The target is a metal-sensitive transcriptional regulator from Bacillales incertae sedis, possibly a single domain of it: MDEQRNLNPPVASTGADPRPDRVAPEAGEAGALTCHLPSGRRGKISPQLRRDLERRMNRIEGQVRGIKGMIDAGAYCDDILHQITAAQNALSAVARLILESHIRTCVIPRLKEDDPDILEEFLRTVRAMMRTGV

The starting design is a 94-residue minibinder: MSKEEEFEKYLKEAFKKYGKEAILDFLEILLKVIKDINSEPLPSQAKVASGGGIEEIAKKARKELYELKKKNGFSEEEVQKRLKIFDEFVKILQ

Modelled complex:
């Protein structure tokens, strides 16, 4: 008896979803950070913020690769720790930018729409971010 | 109980007692604080995020909300209730 087995949804991964109202969207819009509103509307970040986030993440990737290289080369631990701290600070700045956008595009609109779940959801997010900001 | 859990409880009670407008005011102050932090070079942002200098940024944001609400006709009592949510949040950042 296999009723507890997860059914393998044969997800139609093809882009066979025609959207005739689509007016030349950029490829980056498909991956935009979004929020499901109870009304069915979606909150989106601006393309400018998304590009800024991508640039910041690219720099952070470089920082992480640099840290790995320092470890491989046997650099002083204090120097490595300073570079780790710099990467953590850069990632925290990314998190704050995303949080700002989330509050503006998702939390405030959902609260105005009287979404009964948004306060609890927001507090869960804030709690998680505060724990990782150590 | 952690400071985060205490603030969560306080915020939920404020929502129940004062409705969404009090939470919306808190979110506007929070957005101002985040924006001010994000406008600084990364070393300055890290200092504020670790609690250093948060008082100055928070004081500015608090004053702006206070003045806006008084301009819009809120009584002193009403304004202080809305600012208290932000004040409790600032405590957990220190």
């Amino acid at each position: 008896m296999d009723e507890q087995r997860n059914l393998n949804p044969p997800v139609a991964s093809t882009g066979a979803d025609p959207r005739p109202d689509r007016v030349a969207p950029e490829a980056g819009e498909a991956g935009a950070l979004t929020c499901h509103l109870p009304s069915g509307r979606r909150g989106k970040i601006s393309p400018q913020l998304r590009r800024d986030l991508e640039r910041r993440m690219n720099r952070i990737e470089g920082q992480v690769r640099g840290i790995k290289g320092m470890i491989d080369a046997g650099a002083y631990c204090d120097d490595i720790l300073h570079q780790i701290t710099a990467a953590q600070n850069a990632l925290s700045a990314v998190a704050r930018l995303i949080l700002e956008s989330h509050i503006r595009t998702c939390v405030i609109p959902r609260l105005k729409e009287d979404d009964p779940d948004i306060l609890e959801e927001f507090l869960r997010t804030v709690r998680a971010m505060m724990r990782t900001g150590v | 109980m952690s400071k985060e859990e205490e603030f969560e409880k306080y915020l939920k009670e404020a929502f129940k007692k004062y409705g969404k407008e009090a939470i919306l005011d808190f979110l506007e102050i929070l957005l101002k604080v985040i924006k001010d932090i994000n406008s600084e070079p990364l070393p300055s942002q890290a200092k504020v995020a670790s609690g250093g200098g948060i008082e100055e940024i928070a004081k500015k944001a608090r004053k702006e909300l206070y003045e806006l609400k008084k301009k819009n006709g809120f009584s002193e009592e009403e304004v202080q209730k809305r600012l208290k949510i932000f004040d409790e949040f600032v405590k957990i950042l220190q």

The site is largely helical, with hydrophobic target residues such as L99, I103, L111 and L123 lying among charged ones such as R96, E100, D114 and R127. The binder meets it mainly with helices 1 and 2. All structures and effects on binding here are computed, and none has been measured.

Each trial alters the running best, initially the starting design, and its changes are carried forward only if the prediction improves.

## Trial 1: positions 11 and 38

What is the expected affinity change for L11A with N38G? A decrease. The binder's L11, in helix 1, rests against the target's L119 and L123, while its N38, in helix 2, grazes the target's A93, R96, L97 and E100. The variant cannot be placed reliably. Alanine offers less hydrophobic surface and glycine tends to loosen helices, so either could be responsible.

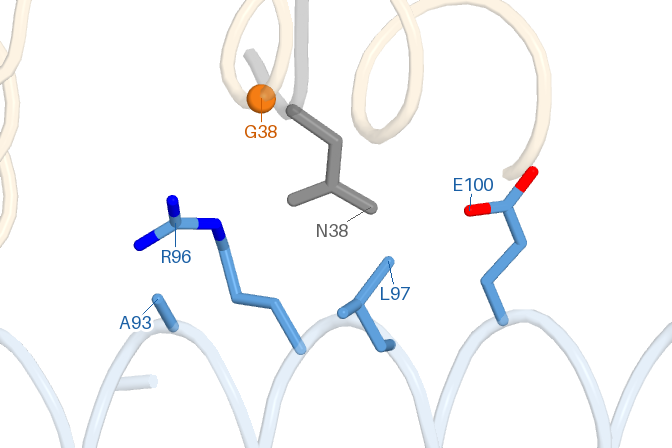
N38G near the target's A93, R96, L97 and E100, with the old side chain gray, the new one orange and target residues blue. The close-ups each come from a single predicted structure, whose polar contacts are dashed; the text counts only contacts that most of the models share.

## Trial 2: position 45

Is Q45V predicted to enhance affinity, reduce it or leave it alone? To reduce it. The binder's Q45 sits in a loop and hydrogen-bonds to the target's R96. Valine's side chain cannot do that, which may help explain why no dependable bound structure emerges.

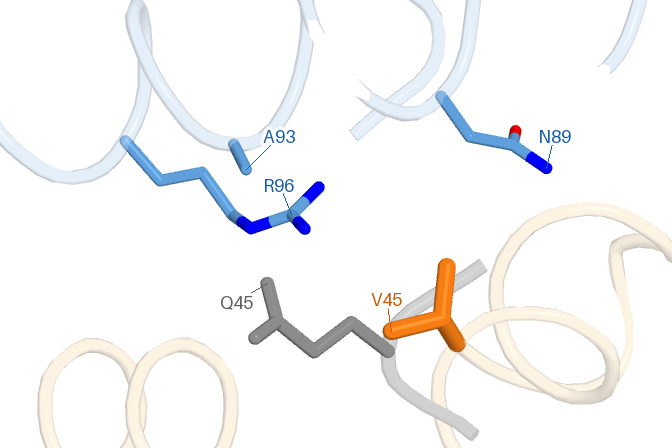
Q45V near the target's N89, A93 and R96.

## Trial 3: position 49

Would ordering A49E give a better binder? No, a worse one is predicted. The binder's loop residue A49 brushes the target's R96. Glutamate could in principle pair with that arginine, but it finds no lasting partner, and the binder's Q45 loses its hydrogen bond to R96.

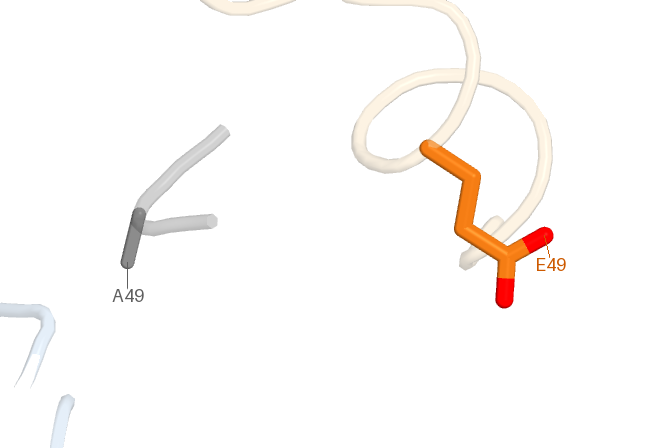
A49E, with the old binder laid onto the new pose and no target residue close enough to draw.

## Trial 4: positions 4 and 8

How is affinity expected to respond to E4Q with E8K? It falls. In binder helix 1, E4 touches the target's M130, while E8 lies against the target's L123 and forms a salt bridge with R127, despite the like-charged E120 nearby. The variant's placement is uncertain. Lysine may trade attraction to R127 for repulsion, though E4Q could also contribute.

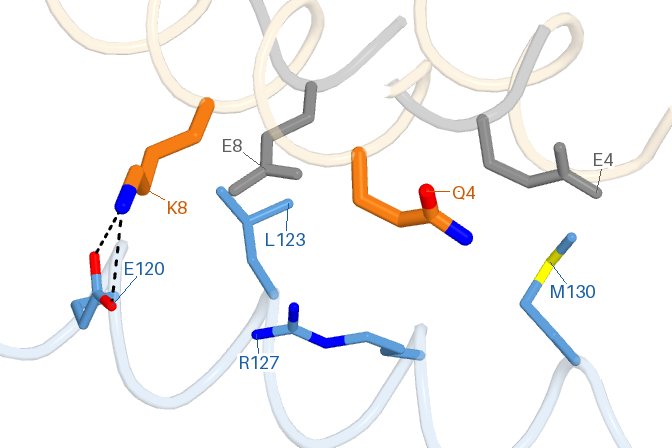
E8K and E4Q near the target's E120, L123, R127 and M130.

## Trial 5: position 34

Should I34Q be classed as affinity-enhancing, reducing or neutral? Strongly reducing, by prediction. The binder's I34, in helix 2, nestles against the target's R96 and L99. With glutamine there is no trustworthy complex, which suggests that a polar amide is a poor partner for leucine and the arginine's hydrocarbon stem.

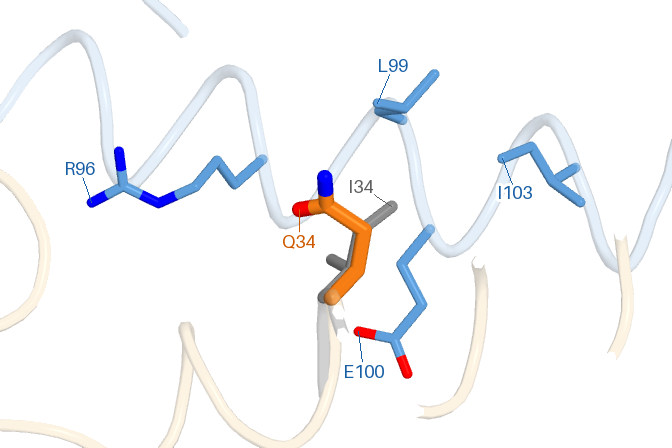
I34Q near the target's R96, L99, E100 and I103.

## Trial 6: position 89

Is F89V a better binder to order? No, it is modelled as weaker. The binder's F89, in helix 4, just reaches the target's V126, and valine loses that touch. The binder's F7 now meets V126, but its L11 leaves the target's L119 and its Q45 stops bonding to R96. The large ring may help hold the surrounding helices in position.

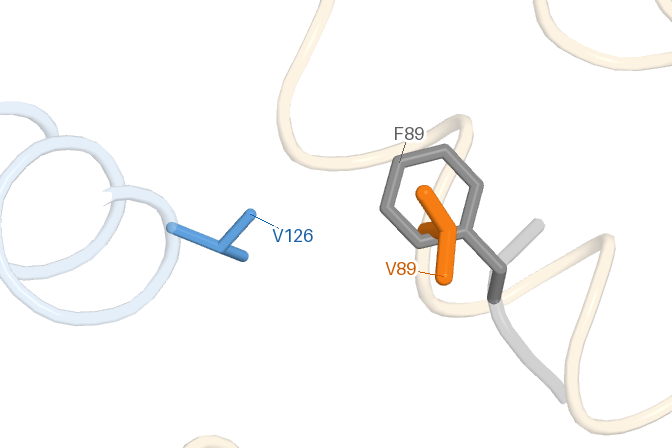
F89V near the target's V126.

## Trial 7: position 89

What should F89L do to affinity? The prediction is a decrease. Leucine is closer in size to the binder's F89, yet no reliable pose results. Both smaller side chains fall short, so the ring's bulk or shape probably matters more than its faint contact with the target's V126 implies.

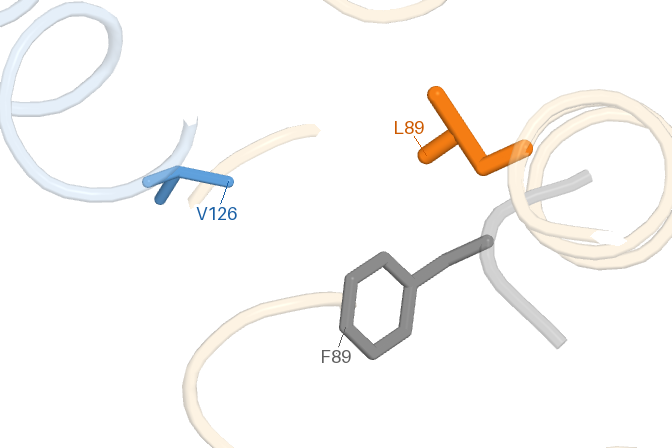
F89L near the target's V126.

## Trial 8: positions 11 and 38

Does L11A with N38S count as enhancing, reducing or neutral? As reducing predicted affinity. Serine spares binder helix 2 the flexibility of glycine, but the complex is again unresolved. The shortening of the binder's L11, opposite the target's L119 and L123, is a suspect shared with trial 1, although both trials also remove the binder's N38.

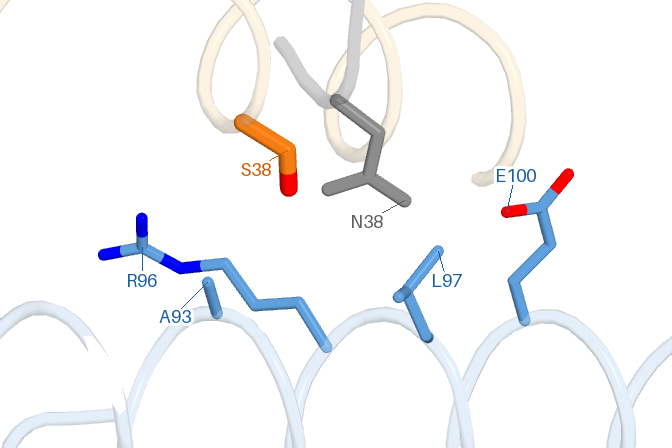
N38S near the target's A93, R96, L97 and E100.

## Trial 9: positions 20 and 42

Would K20A with L42Q be a better binder? No, it is expected to be much worse. The binder's K20, in helix 2, lies along the target's L111, hydrogen-bonds to the backbone of K112 and forms a salt bridge with D114. The binder's loop residue L42 touches the target's A90. Alanine has neither lysine's reach nor its charge, and glutamine is polar where leucine is greasy. With no credible pose, their effects cannot be separated.

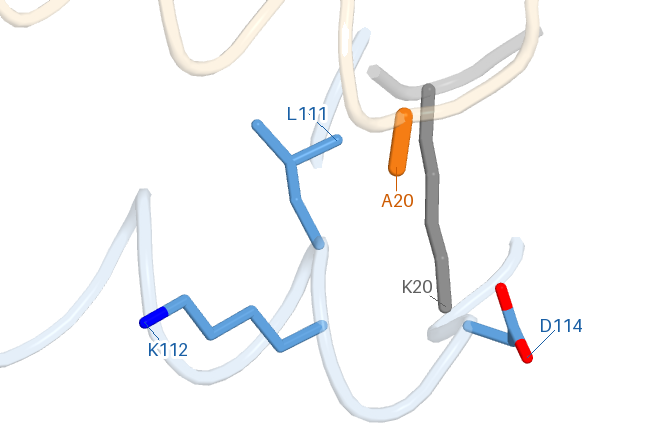
K20A near the target's L111, K112 and D114.

## Trial 10: positions 15 and 38

Which way is affinity expected to move with F15W and N38S? Down. In binder helix 1, F15 contacts the target's L119, and tryptophan reaches L111 as well. However, the binder's K20 and I23 both lose L111, and its K12 loses a salt bridge to the target's E120. Serine at 38 keeps only a glancing contact with the target's R96. The bigger ring may displace its neighbours, though it is not tested alone.

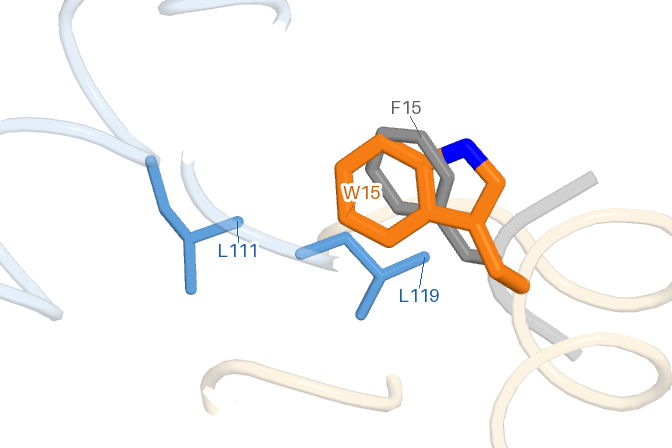
F15W near the target's L111 and L119.

## Trial 11: positions 31 and 37

Is L31W with I37M enhancing, reducing or neutral? Reducing, in the computed comparison. Both positions in binder helix 2 keep their partners: the target's E100, I103 and R104 for 31, and R96 for 37. The binder's K35 gains contact with E100, while its Q45 loses the bond to R96. These shifts do not clearly explain the decline.

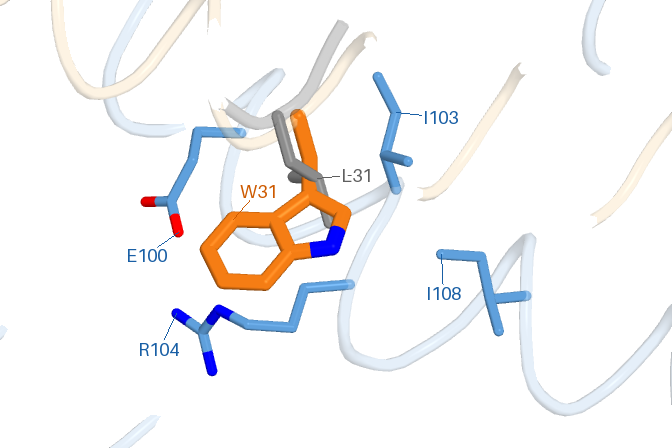
L31W near the target's E100, I103, R104 and I108.

## Trial 12: positions 20 and 46

Would ordering K20Y with A46L improve on the running best? No, a far weaker binder is predicted. Tyrosine lacks the charge that pairs the binder's K20 with the target's D114, and leucine adds bulk where the binder's loop residue A46 skims the target's N89. No settled pose is found. Both large setbacks involving K20 point to the lysine, but each includes a second change.

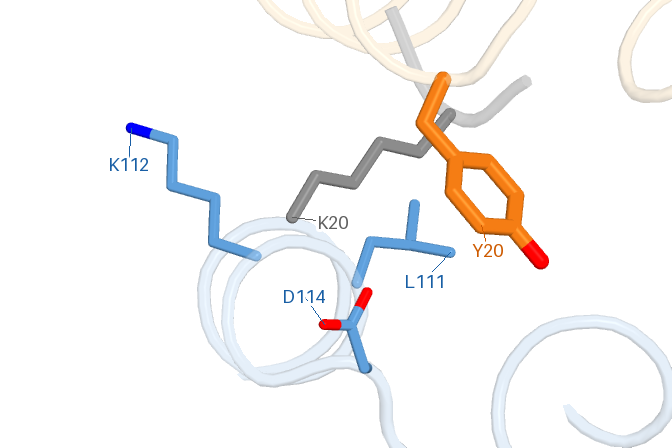
K20Y near the target's L111, K112 and D114.

## Trial 13: positions 11 and 41

What is the expected affinity change for L11M with P41M? A large increase, and this becomes the running best. The binder's M11 keeps the target's L123 but gives up L119. At the end of binder helix 2, P41 has no regular partner, whereas M41 lightly touches the target's R96. The binder's F7 gains the target's V126 and M130, and its F89 gains L99, while its L30 loses I103 and its Q45 no longer bonds to R96.

Flexible methionine may let helix 1 settle differently, and removing proline may ease helix 2, but neither change can claim the credit alone. The Q45 hydrogen bond is evidently dispensable in this design.

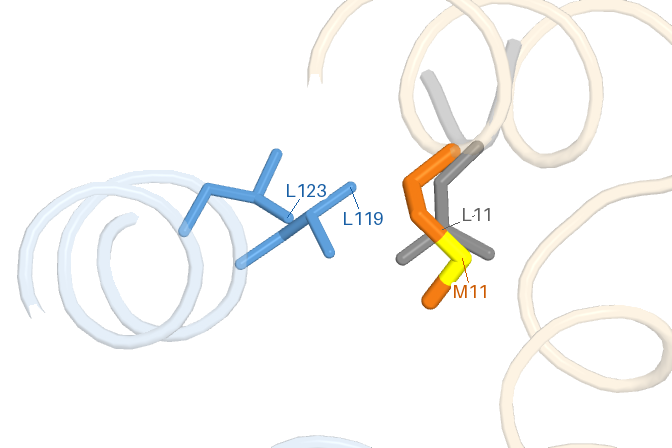
L11M near the target's L119 and L123.

## Trial 14: position 12

Does K12R enhance affinity, reduce it or make no difference? It is predicted to reduce it. In binder helix 1, arginine keeps both lysine's salt bridge to the target's E120 and its contact with L123. The contacts leave this outcome unexplained.

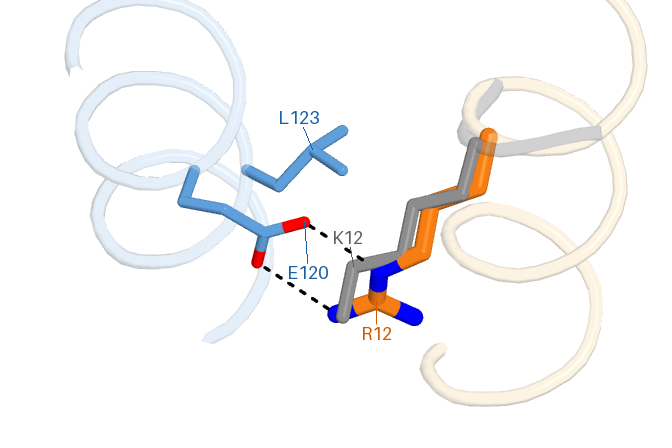
K12R near the target's E120 and L123.

## Trial 15: position 37

Would I37E be the better binder to order? No, it is modelled as much worse. The binder's I37 leans on the target's R96, but glutamate forms no stable contact despite the opposite charge. The binder's N38, which in the running best touches R96 and hydrogen-bonds to the target's E100, loses both interactions. The binder's F89 leaves the target's L99, though its L30 regains I103. Hydrophobic contact with this arginine seems more useful here than an acid.

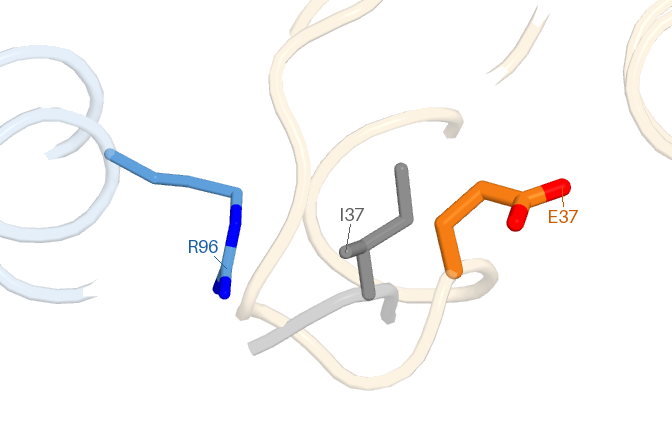
I37E near the target's R96.

## Trial 16: positions 12 and 37

How should affinity change when K12R and I37E are combined? A steep drop is predicted. The binder's R12 retains the target's E120 and L123, E37 again fails to engage the target's R96, and the binder's N38 and F89 suffer the same losses as in trial 15. I37E alone produces a large decline, so it probably dominates here.

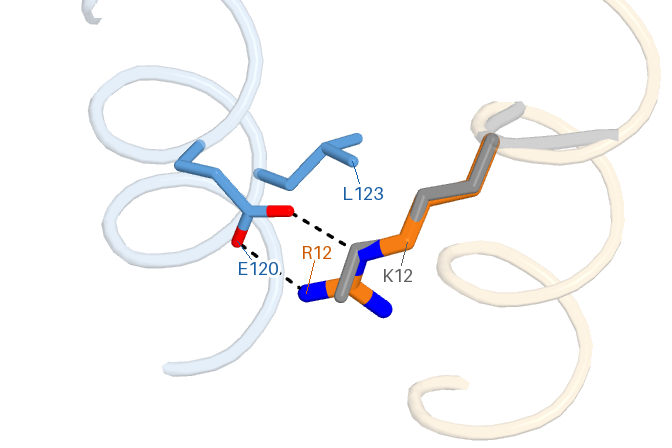
K12R near the target's E120 and L123.

## Trial 17: position 69

Is K69Y affinity-enhancing, reducing or neutral? Enhancing, by prediction, so it joins L11M and P41M in the running best. Position 69 lies in binder helix 3, where neither lysine nor tyrosine holds a contact with the target. The binder's L30 regains the target's I103, while its F89 loses L99. The benefit may come indirectly through the binder's own fold, but the contacts do not establish a cause.

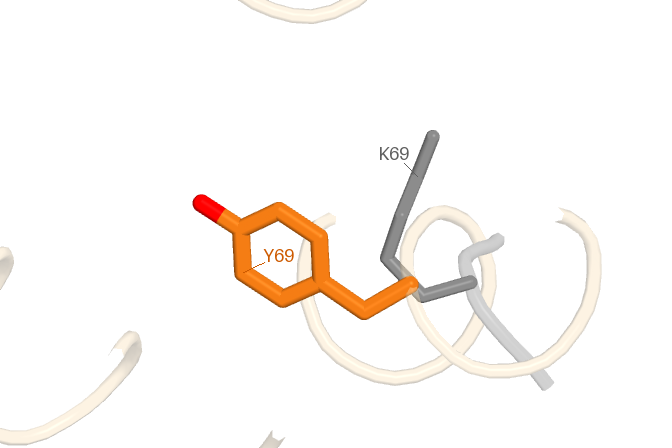
K69Y, with the old binder laid onto the new pose and no target residue close enough to draw.

## Trial 18: positions 30 and 93

Would ordering L30F with L93Y give a better binder? No, a much worse one is expected. In binder helix 2, phenylalanine adds the target's L99 to the existing contact with I103, which the binder's L27 now also touches. In helix 4, tyrosine stays against the target's R96 but loses the hydrogen bond that L93 makes to it through the binder's backbone. The binder's N38 loses its packing with R96 and its bond to that residue's backbone, and its I92 leaves the target's M129. One or both rings may be too bulky.

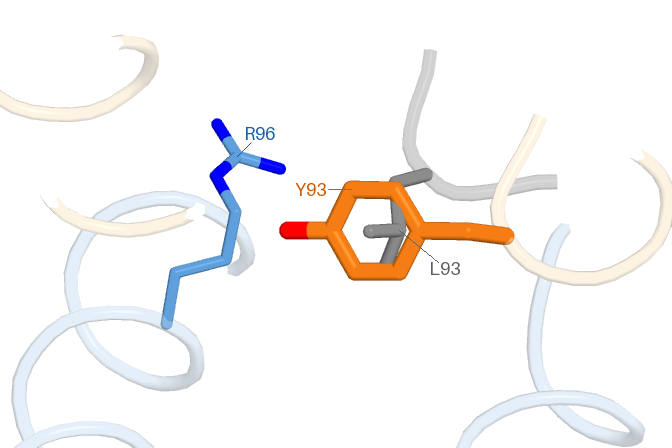
L93Y near the target's R96, with the old binder laid onto the new pose.

## Trial 19: positions 4 and 7

What affinity change is expected from E4L with F7Y? A large decrease. In binder helix 1, E4 lies against the target's R127, M130 and R131, and leucine retains only M130. The binder's F7 covers the target's L123, V126 and M130, while tyrosine keeps hold of none. Further along, the binder's K20 loses packing with the target's D114, its L30 leaves I103, and its N38 loses a hydrogen bond to R96. A hydroxyl may fit poorly in the hydrophobic patch, and the arginines may prefer an acid, but the two effects are entangled.

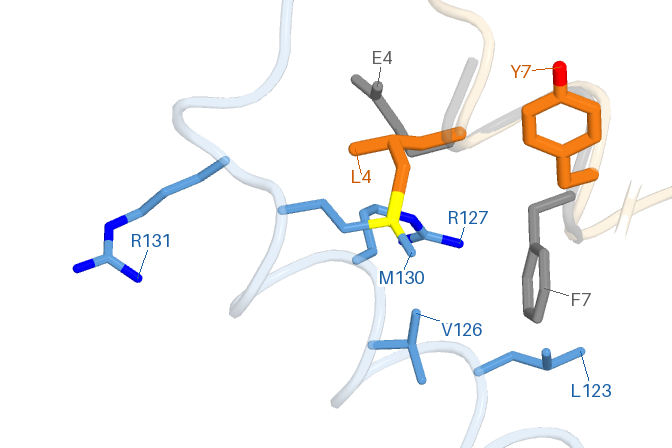
E4L and F7Y near the target's L123, V126, R127, M130 and R131.

## What this target wants

The overall best design carries L11M, P41M and K69Y. It is predicted to bind far better than the start, with a confidently modelled interface: MSKEEEFEKYMKEAFKKYGKEAILDFLEILLKVIKDINSEMLPSQAKVASGGGIEEIAKKARKELYELYKKNGFSEEEVQKRLKIFDEFVKILQ

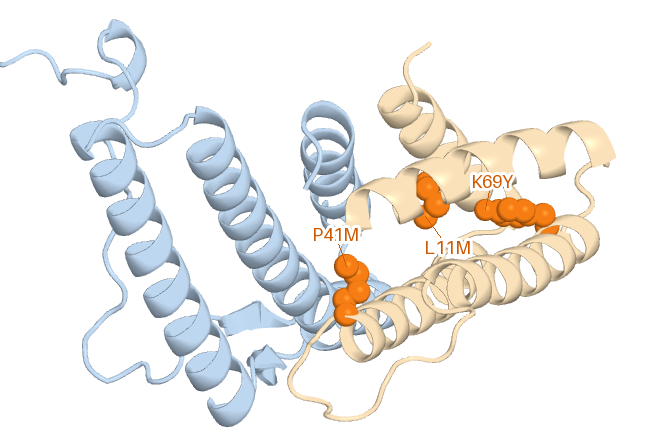
The final complex, with the target pale blue, the binder pale orange and side chains that differ from the start as orange spheres.

The predictions favor a hydrophobic core of contacts. The binder's F7, M11 and F15 cover the target's L119, L123, V126 and M130, with F89 and I92 adjoining them. The binder's I23, L24, L27, L30, L31 and I34 follow the target's surface from L111 to L99. Single changes support isoleucine at 34 and 37 and phenylalanine at 89 most directly.

Around this core, they favor keeping the binder's E4 and E8 near the target's R127, its K12 opposite E120, its K20 opposite D114, and its N38 bonded to R96 and E100. Apart from K12, the evidence for these comes from paired changes and modelled contacts. Methionines at binder positions 11 and 41 are favored as a pair, as is tyrosine at 69, away from the interface.

The predictions discourage glutamine at binder position 34, smaller side chains at 89, arginine at 12, and acids at 37 or 49, however inviting the target's R96 looks. Larger aromatics at 15, 30, 31 or 93 also appear only in designs predicted to bind more weakly, though always alongside another change.